# Binding the helices and loops of an acyl-homoserine-lactone synthase

The site on this Rhodobacterales acyl-homoserine-lactone synthase mixes greasy side chains with charged ones and with loop backbone. A binder has to cover the nonpolar patches without leaving the polar groups beside them buried and unpaired. The candidate here is a three-helix minibinder of 78 residues. Nothing has been tested at the bench: every structure and every effect on binding is a model's prediction.

Target sequence: MLRYLYATDLERAPDLAAGMFRDRAAQFRDRLGWDVQVDALGWETDQYDVCDPLYVIATDRSGAHLGSLRFLPTTGPHMLAEVFPHLAPRIHDRDVWEATRFCLAPRSPLGTARLLLLAASQLGLSMGLTHALGVFDGAMPRVYRRLGWEPEVLGQAAGIAAGRWTFDPAIHDRLCHATGVSPQRARDWFEADLGHLPLPT

Starting binder: QLTRRSIKEALAIIMNWFLFLLYDLKDDLDEEEREEMFRHMESRLEELAEMAASSSSGDDDISDLVSFLFSLLQQYQQ

This is the structural model for those sequences.
């Protein structure tokens, strides 16, 4: 299933929060050997986790973390502007958000990454966003085109590209088909978490 | 004025995402497409290894990341 939680609201799901931040620690510190900050609970966090980002989380039937993405508004600090400013002019647009901090649980099942793409599409459509941003290897547009959601490349240097995906209901329907998740179920998951909260203007 | 560590973190996140997305698609690709994509990833990892070797002695973290990504790539080829 899919969960959509602002960092403030994630506090009401403490087991899910622990699963996500520990899986981030396992991915980056334990497998990659990176010098990332891990707290006394074994959690990996950074400066963006305190900016009330929106986490998109795939879970199993028991509610355990399978994988996640973190979304940041381009009106605040974000990776393309701060790490890769040479790839594109800075984007500052309340209708454009950036996906960061992709994480998969150890031994997550096949299809978890595709399910996270469906979640990104649902988020954008339900919140009235126009585009998602990302930074990726220059070969990745062919992969995204095969999924039916090819980004527009904004700039590329040294084999790394920045791009944007347009949120589109037809693309969303194809992602529902590819994941085996009905459009109604995808919408019901979003509304269970965010359907009663004010949407950003 | 980005730090080398910030660039390494961003590249590792992007490459890890790329590998996992390819893994989800591997059964949908024909053999030629799959080999082409894995060869591209191997070439990119070799370039990153050269960047780490040509930098100061403080690039062990890039070298470790590249080694991990090669291991993950070999795992996906099985």
């Amino acid at each position: 299933m899919l969960r959509y939680l602002y960092a403030t609201d994630l506090e009401r799901a403490p087991d899910l929060a622990a699963g996500m931040f520990r899986d981030r620690a396992a991915q980056f510190r334990d497998r990659l050997g990176w010098d990332v900050q891990v707290d006394a609970l074994g959690w990996e966090t950074d400066q963006y986790d305190v900016c009330d980002p929106l986490y998109v989380i795939a879970t199993d039937r028991s509610g355990a973390h399978l994988g996640s993405l973190r979304f940041l508004p381009t009106t605040g600090p974000h990776m393309l502007a701060e790490v890769f400013p040479h790839l594109a002019p800075r984007i500052h647009d309340r209708d454009v958000w950036e996906a960061t901090r992709f994480c998969l649980a150890p031994r997550s099942p096949l299809g978890t990454a595709r399910l996270l793409l469906l979640a990104a599409s649902q988020l954008g459509l339900s919140m009235g966003l126009t585009h998602a941003l990302g930074v990726f290897d220059g070969a990745m547009p062919r992969v995204y085109r095969r999924l039916g959601w090819e980004p527009e490349v904004l700039g590329q240097a040294a084999g790394i590209a920045a791009g944007r995906w347009t949120f589109d209901p037809a693309i969303h329907d194809r992602l529902c088909h590819a994941t085996g998740v009905s459009p109604q179920r995808a919408r019901d998951w979003f509304e269970a978490d965010l359907g009663h909260l004010p949407l950003p203007t | 004025q980005l730090t080398r560590r910030s660039i390494k973190e961003a590249l590792a996140i992007i490459m890890n995402w790329f590998l996992f997305l390819l893994y989800d698609l591997k059964d949908d690709l024909d053999e030629e497409e799959r080999e082409e994509m894995f060869r591209h990833m191997e070439s990119r990892l070799e370039e990153l290894a050269e960047m780490a070797a040509s930098s100061s002695s403080g690039d062990d973290d890039i070298s470790d990341l590249v080694s991990f990504l090669f291991s993950l790539l070999q795992q996906y080829q099985q």

All mutations are in the binder. Each mutant is made from the running best and compared with it.

## Helix 2 and its neighbors

The first mutant, L25->A with H40->V, performs about as well as the starting design in silico. Loop residue L25 rests on target V143 and L147, while H40 in helix 2 hydrogen-bonds to target D137 and lies against A139. Alanine shortens the reach and valine cannot make that bond. The model cannot place this mutant reliably, so the tie is doubtful, and the start remains the running best.

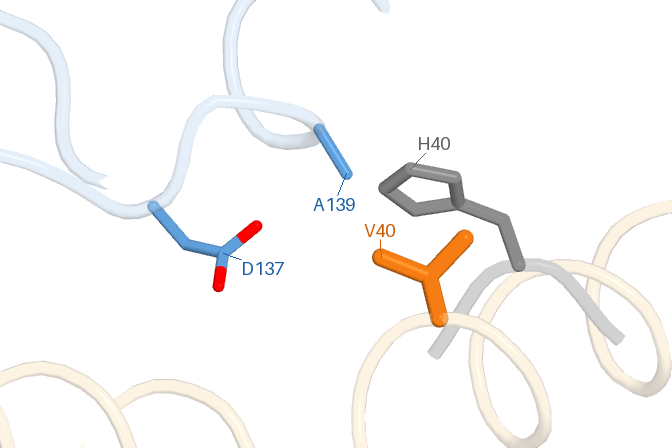
H40->V beside target D137 and A139, with the old side chain gray, the new one orange and target residues blue. In every panel, a dashed line is a polar contact in that particular model; only those that persist from model to model count as bonds in the text.

N16->G with H40->S is expected to give a weaker binder. N16 only grazes target Q27 and F102, but glycine may loosen helix 1, and serine may be too short to reach target D137. With no dependable pose, both explanations are tentative.

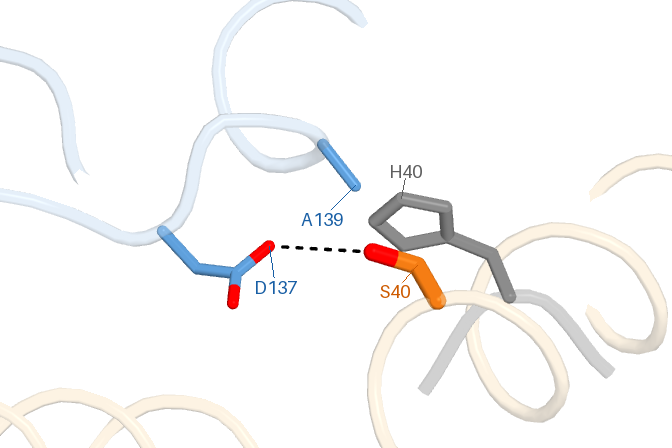
H40->S beside target D137 and A139.

The pair L22->F and M37->Q underperforms in silico. L22 in helix 1 has no consistent target partner, whereas M37 in helix 2 leans on target V143. A polar amide may suit that greasy spot poorly, though the pose is again uncertain and the mutations cannot be separated.

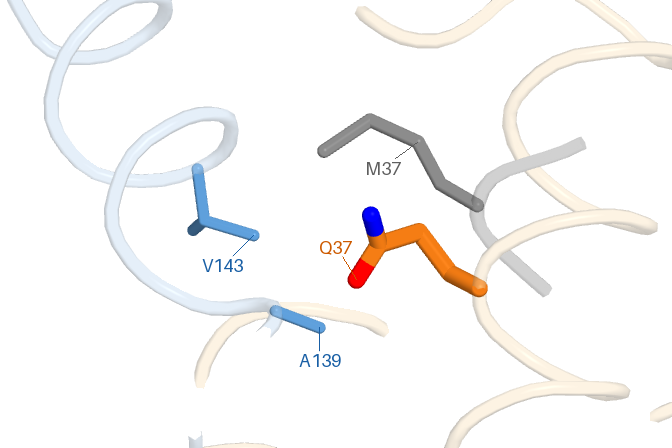
M37->Q near target A139 and V143.

## The end of helix 1 and the following loop

F20->L with Y23->Q is predicted to stabilize the complex. Leucine keeps the phenylalanine's contacts with target F102 and L104. Y23 only brushes target L110, but glutamine hydrogen-bonds to the backbone of target A105 and P106. A flexible amide plausibly suits that loop, although either mutation could supply the gain. Both enter the running best.

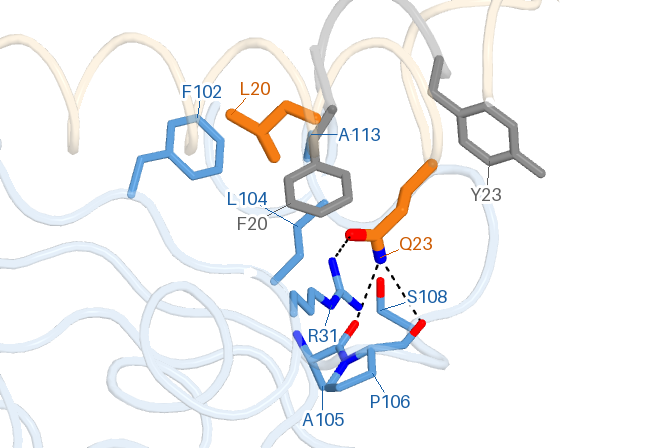
F20->L and Y23->Q with target F102, L104, A105 and P106.

L29->F makes the design more likely to bind, by the model, and is kept. The loop leucine hardly reaches target R146; phenylalanine lies against both R146 and V143. Binder L25 gives up V143, and binder M37 gains target R142. The broad ring probably covers the valine and the arginine's long side chain better than leucine can.

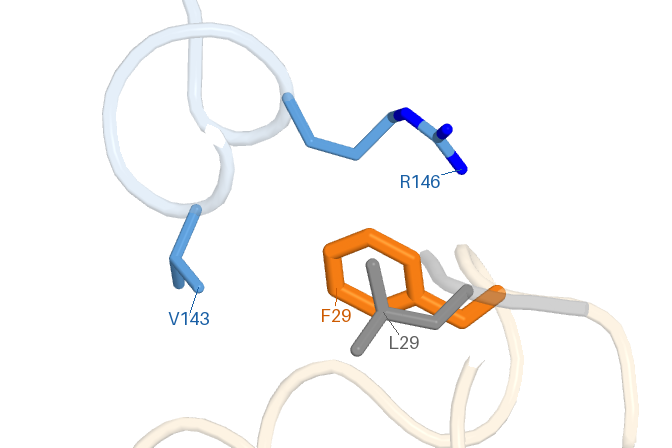
L29->F beside target V143 and R146.

Together, F18->M and L25->E are predicted to be damaging. F18 in helix 1 covers target D137, A139, M140 and V143, of which methionine retains only D137 and M140. E25 still touches target L147 and adds a salt bridge to R114, while binder D24 gains a backbone hydrogen bond to target G111. These additions may not repay the lost coverage or the cost of a charge beside a leucine.

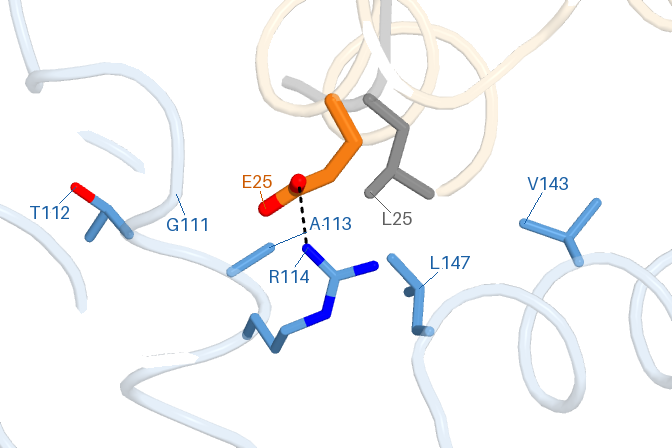
L25->E with target R114, V143 and L147.

W17->A is predicted to be tolerated, with no gain, so tryptophan stays. This helix 1 residue contacts target F102 and L104 and hydrogen-bonds to Y144. Alanine keeps only F102, which binder L21 now also touches, perhaps making up for the missing ring.

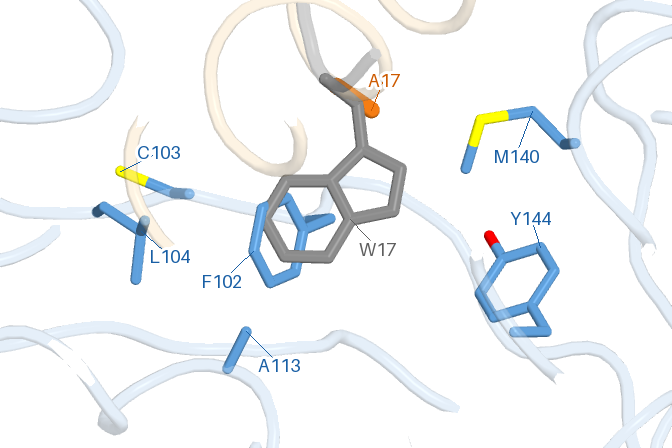
W17->A with target F102, L104 and Y144.

## Helix 1 and the flanking contacts

E9->K with Q23->L leaves predicted binding about the same and is not adopted. E9 in helix 1 pairs with target R101 but sits near the like-charged D46. Lysine trades one conflict for another, pairing with target E44 while approaching R101. Q23 only skims target L110 in this comparison, and leucine finds no regular partner, so the glutamine's earlier hydrogen bonds may not be dependable.

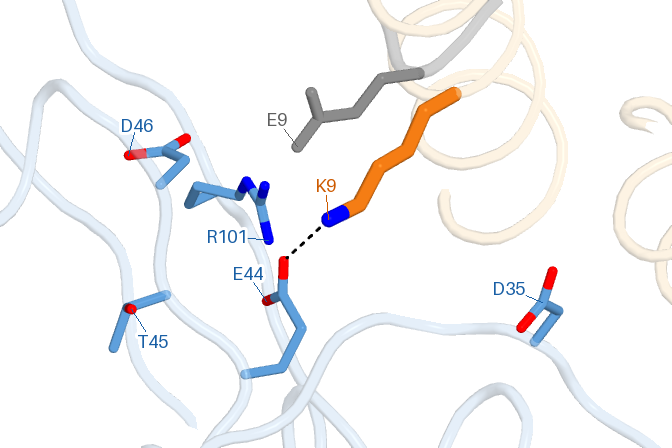
E9->K among target E44, D46 and R101.

The mutant carrying R5->W and E33->L is predicted to destabilize the complex. Tryptophan gives position 5 a new contact with target V83. In helix 2, however, leucine merely touches target R142, where E33 forms salt bridges to both R142 and R146. Binder M37 also loses R142. Removing the acid from this basic patch is the likelier cause.

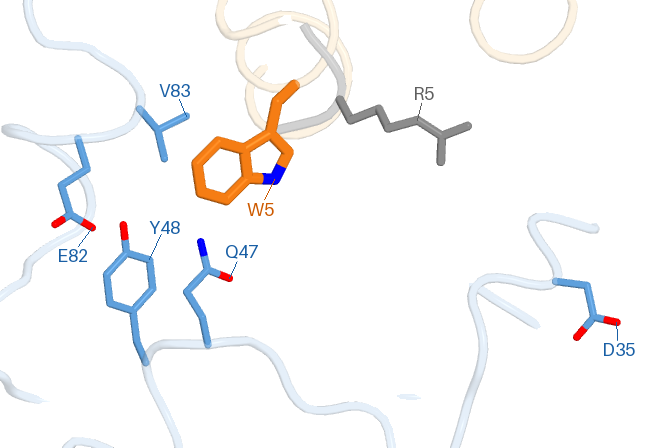
R5->W near target Y48, E82 and V83.

F18->V with F68->L neither outperforms nor underperforms in silico and is set aside. Valine loses F18's whole patch on the target. In helix 3, leucine exchanges F68's contacts with target Q27, F28, D30 and W34 for one with R31, and binder Q23 picks up target P106. Neither ring appears essential, which weakens lost F18 coverage as the explanation for the earlier methionine mutant.

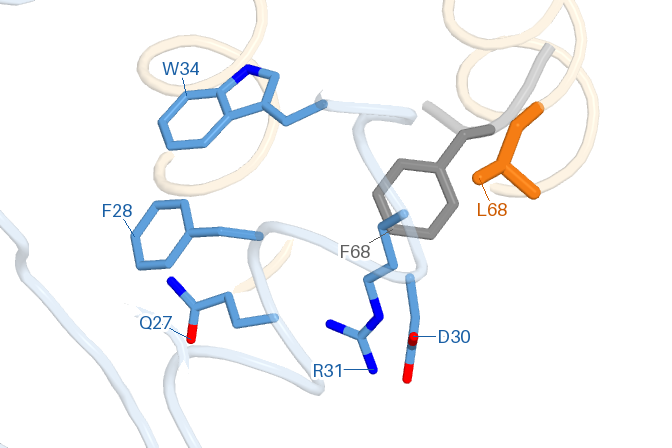
F68->L with target Q27, F28, D30, R31 and W34.

With E9->N and L21->K, the design is far less likely to bind, by the model. Asparagine cannot form E9's salt bridge to target R101, and lysine puts a charge where helix 1 meets target M140, V143 and L147. Burying that charge is the more plausible problem, since E9->K appeared in a tolerated mutant, but no trustworthy pose emerges to confirm it.

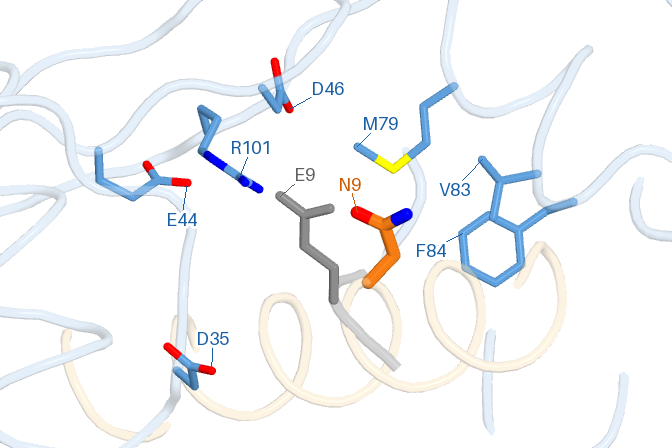
E9->N with target D46, F84 and R101.

E9->A alone is predicted to be neutral, and the running best is unchanged. Alanine drops both the attraction to target R101 and the repulsion from D46, which may roughly cancel. Elsewhere, binder L2 gains target V83 and binder R44 loses its hydrogen bond to target G159. This result points further toward L21->K as the source of the preceding loss.

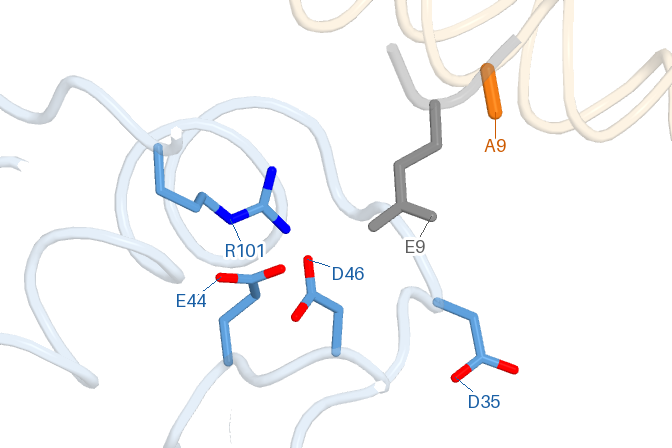
E9->A near target E44, D46 and R101.

## Helices 2 and 3

The combination of L25->Y, M37->F and L65->W is expected to be a much weaker binder. The original side chains meet the target at L147, at R142 and V143, and at W34, respectively. Each replacement is a bulky aromatic, so crowding is a reasonable guess, but the model settles on no convincing arrangement and no single mutation can be blamed.

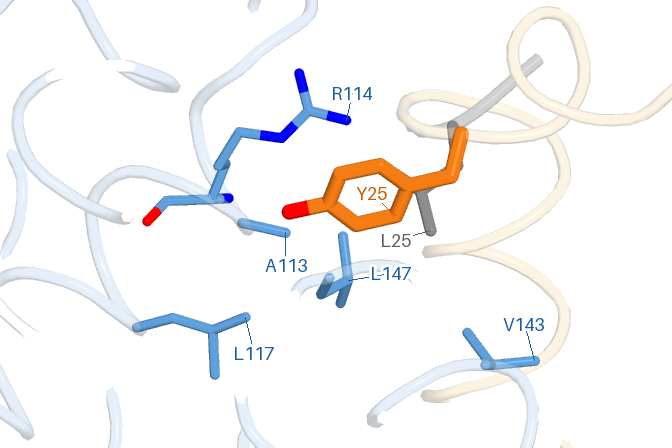
L25->Y near target R114, V143 and L147.

L65->A with F68->A outperforms the running best in silico and replaces it. A65 still touches target W34, while A68 meets target L32 in place of Q27, F28, D30 and W34. Binder M37 loses target V143. The contacts alone do not explain the gain; smaller side chains on helix 3 may let the binder settle more comfortably.

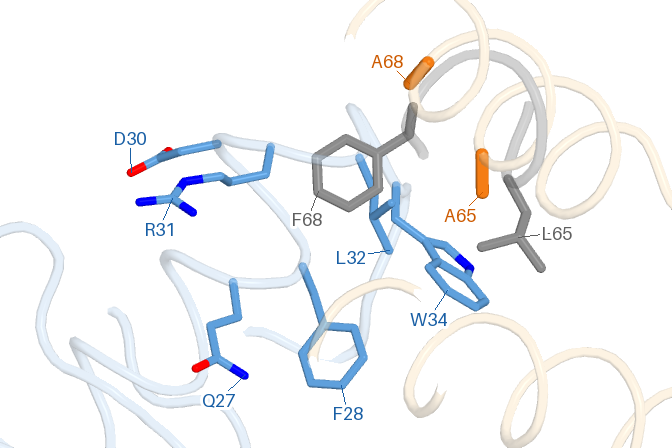
L65->A and F68->A with target F28, L32 and W34.

For R44->L, the model predicts little change, and arginine stays. This helix 2 residue forms a salt bridge with target D137 and hydrogen-bonds to the G159 backbone; leucine simply rests against G159. Binder D61 gains a backbone hydrogen bond to target W34, while binder R5 loses its bond to target Y48. The arginine's polar contacts appear replaceable.

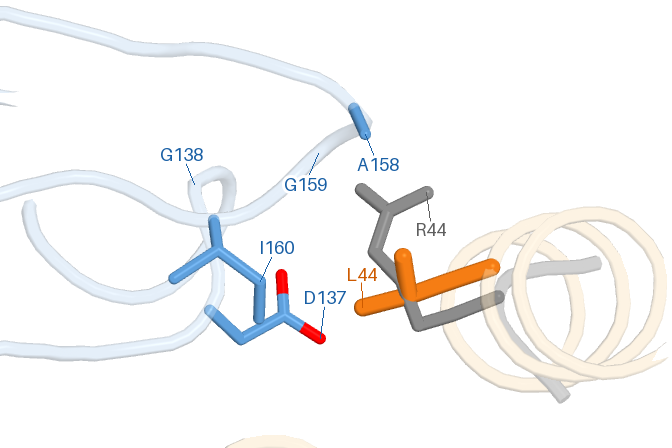
R44->L with target D137 and G159.

## Across helices 1 and 2

S6->Q, A12->I and E36->D are jointly predicted to be advantageous, and all are carried forward. Q6 keeps the serine's contact with target F84 and adds a hydrogen bond to the V83 backbone. I12 offers target F28 a larger greasy side chain, and D36 preserves the salt bridge to target R142. Binder E9 and A10 lose target V83 and I160, respectively. Longer reach from helix 1 may help, but the credit belongs to the set.

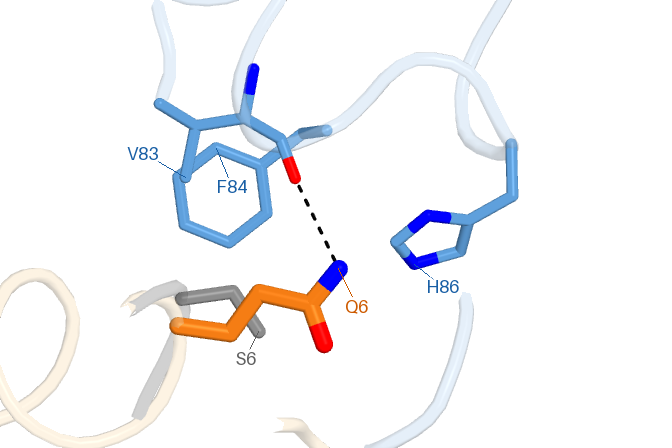
S6->Q beside target V83, F84 and H86.

M37->I with M41->F is less likely to bind, by the model. M37 now only skims target R142 and V143, M41 has no lasting target contact, and neither replacement engages the target. Binder A10, I12 and D24 gain contacts with target I160, R101 and L110, respectively. The interface does not explain the loss, which might arise from poorer packing within the binder.

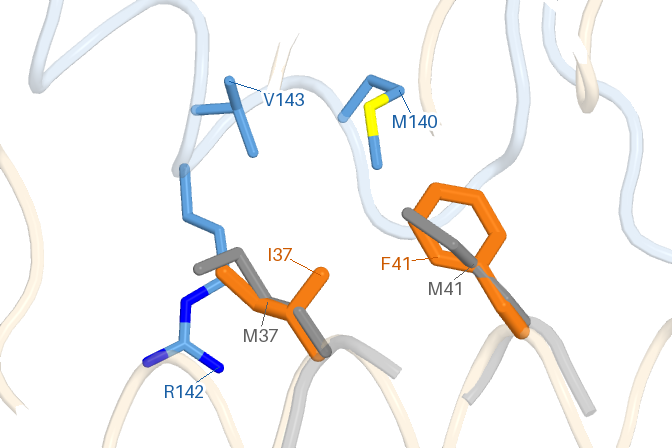
M37->I and M41->F near target M140, R142 and V143.

E9->D, L11->E and D64->Y are predicted to destabilize the complex. The binder shifts position: D9 touches target W34 instead of M79, F84 and R101, and E11 moves from target W34 to I160. Y64 in helix 3 only grazes target L32. Binder Q6 also loses its bond to target V83, despite new contacts elsewhere on helix 1. Replacing a leucine with an acid beside W34 may drive the shift, though the mutations are not tested separately.

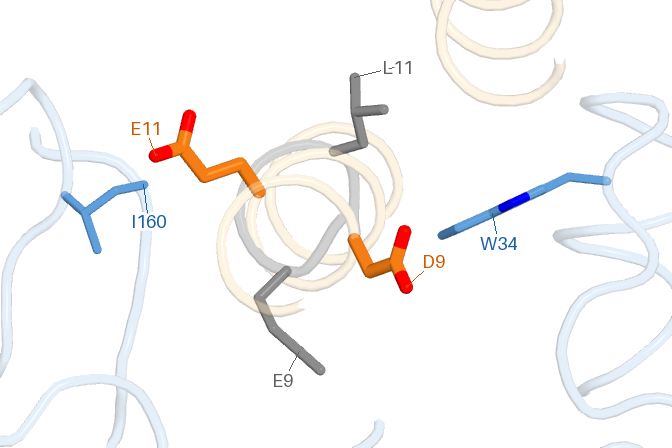
E9->D and L11->E with target W34 and I160, the old binder laid onto the new pose.

## What this target wants

The best design overall carries S6->Q, A12->I, F20->L, Y23->Q, L29->F, E36->D, L65->A and F68->A. It is expected to be a far stronger binder than the start, and its interface is modelled with confidence.

Final binder: QLTRRQIKEALIIIMNWFLLLLQDLKDDFDEEEREDMFRHMESRLEELAEMAASSSSGDDDISDAVSALFSLLQQYQQ

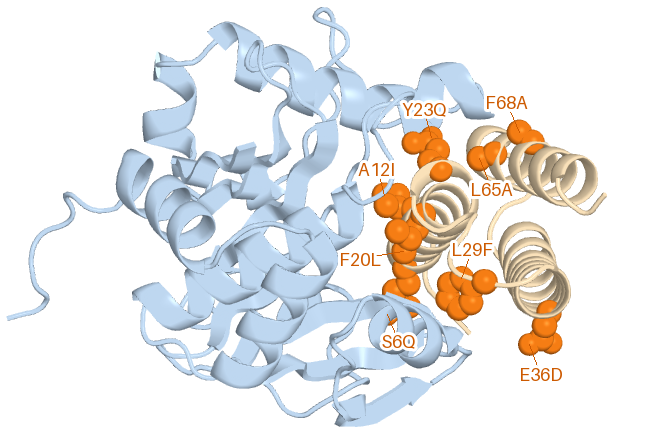
The final complex, with the target pale blue, the binder pale orange and the side chains that differ from the start as orange spheres.

The predictions favor a largely nonpolar face on helix 1. In the final model, binder L11, I12, M15 and L20 cover target W34, F28, L32 and F102, respectively, and binder W17 now lies over target M140 and V143. Polar side chains meet the target's backbone: binder Q6 at V83, Q23 at A105, and D24 at G111 through A113.

The best-supported single choice is phenylalanine at binder position 29, against target V143 and R146. Around it, the predictions favor acids at binder positions 28, 33 and 36, facing target R114, R142 and R146. On helix 3, they favor alanines at positions 65 and 68. Binder E9, W17 and R44 each tolerate a substitution and look open to change.

The model disfavors mutants that put charges at binder positions 11 or 21, remove the acid at 33, replace M37, or add aromatic bulk at 25, 37 and 65 together. Each of these warnings comes from mutations made in combination, so none is established for one position alone.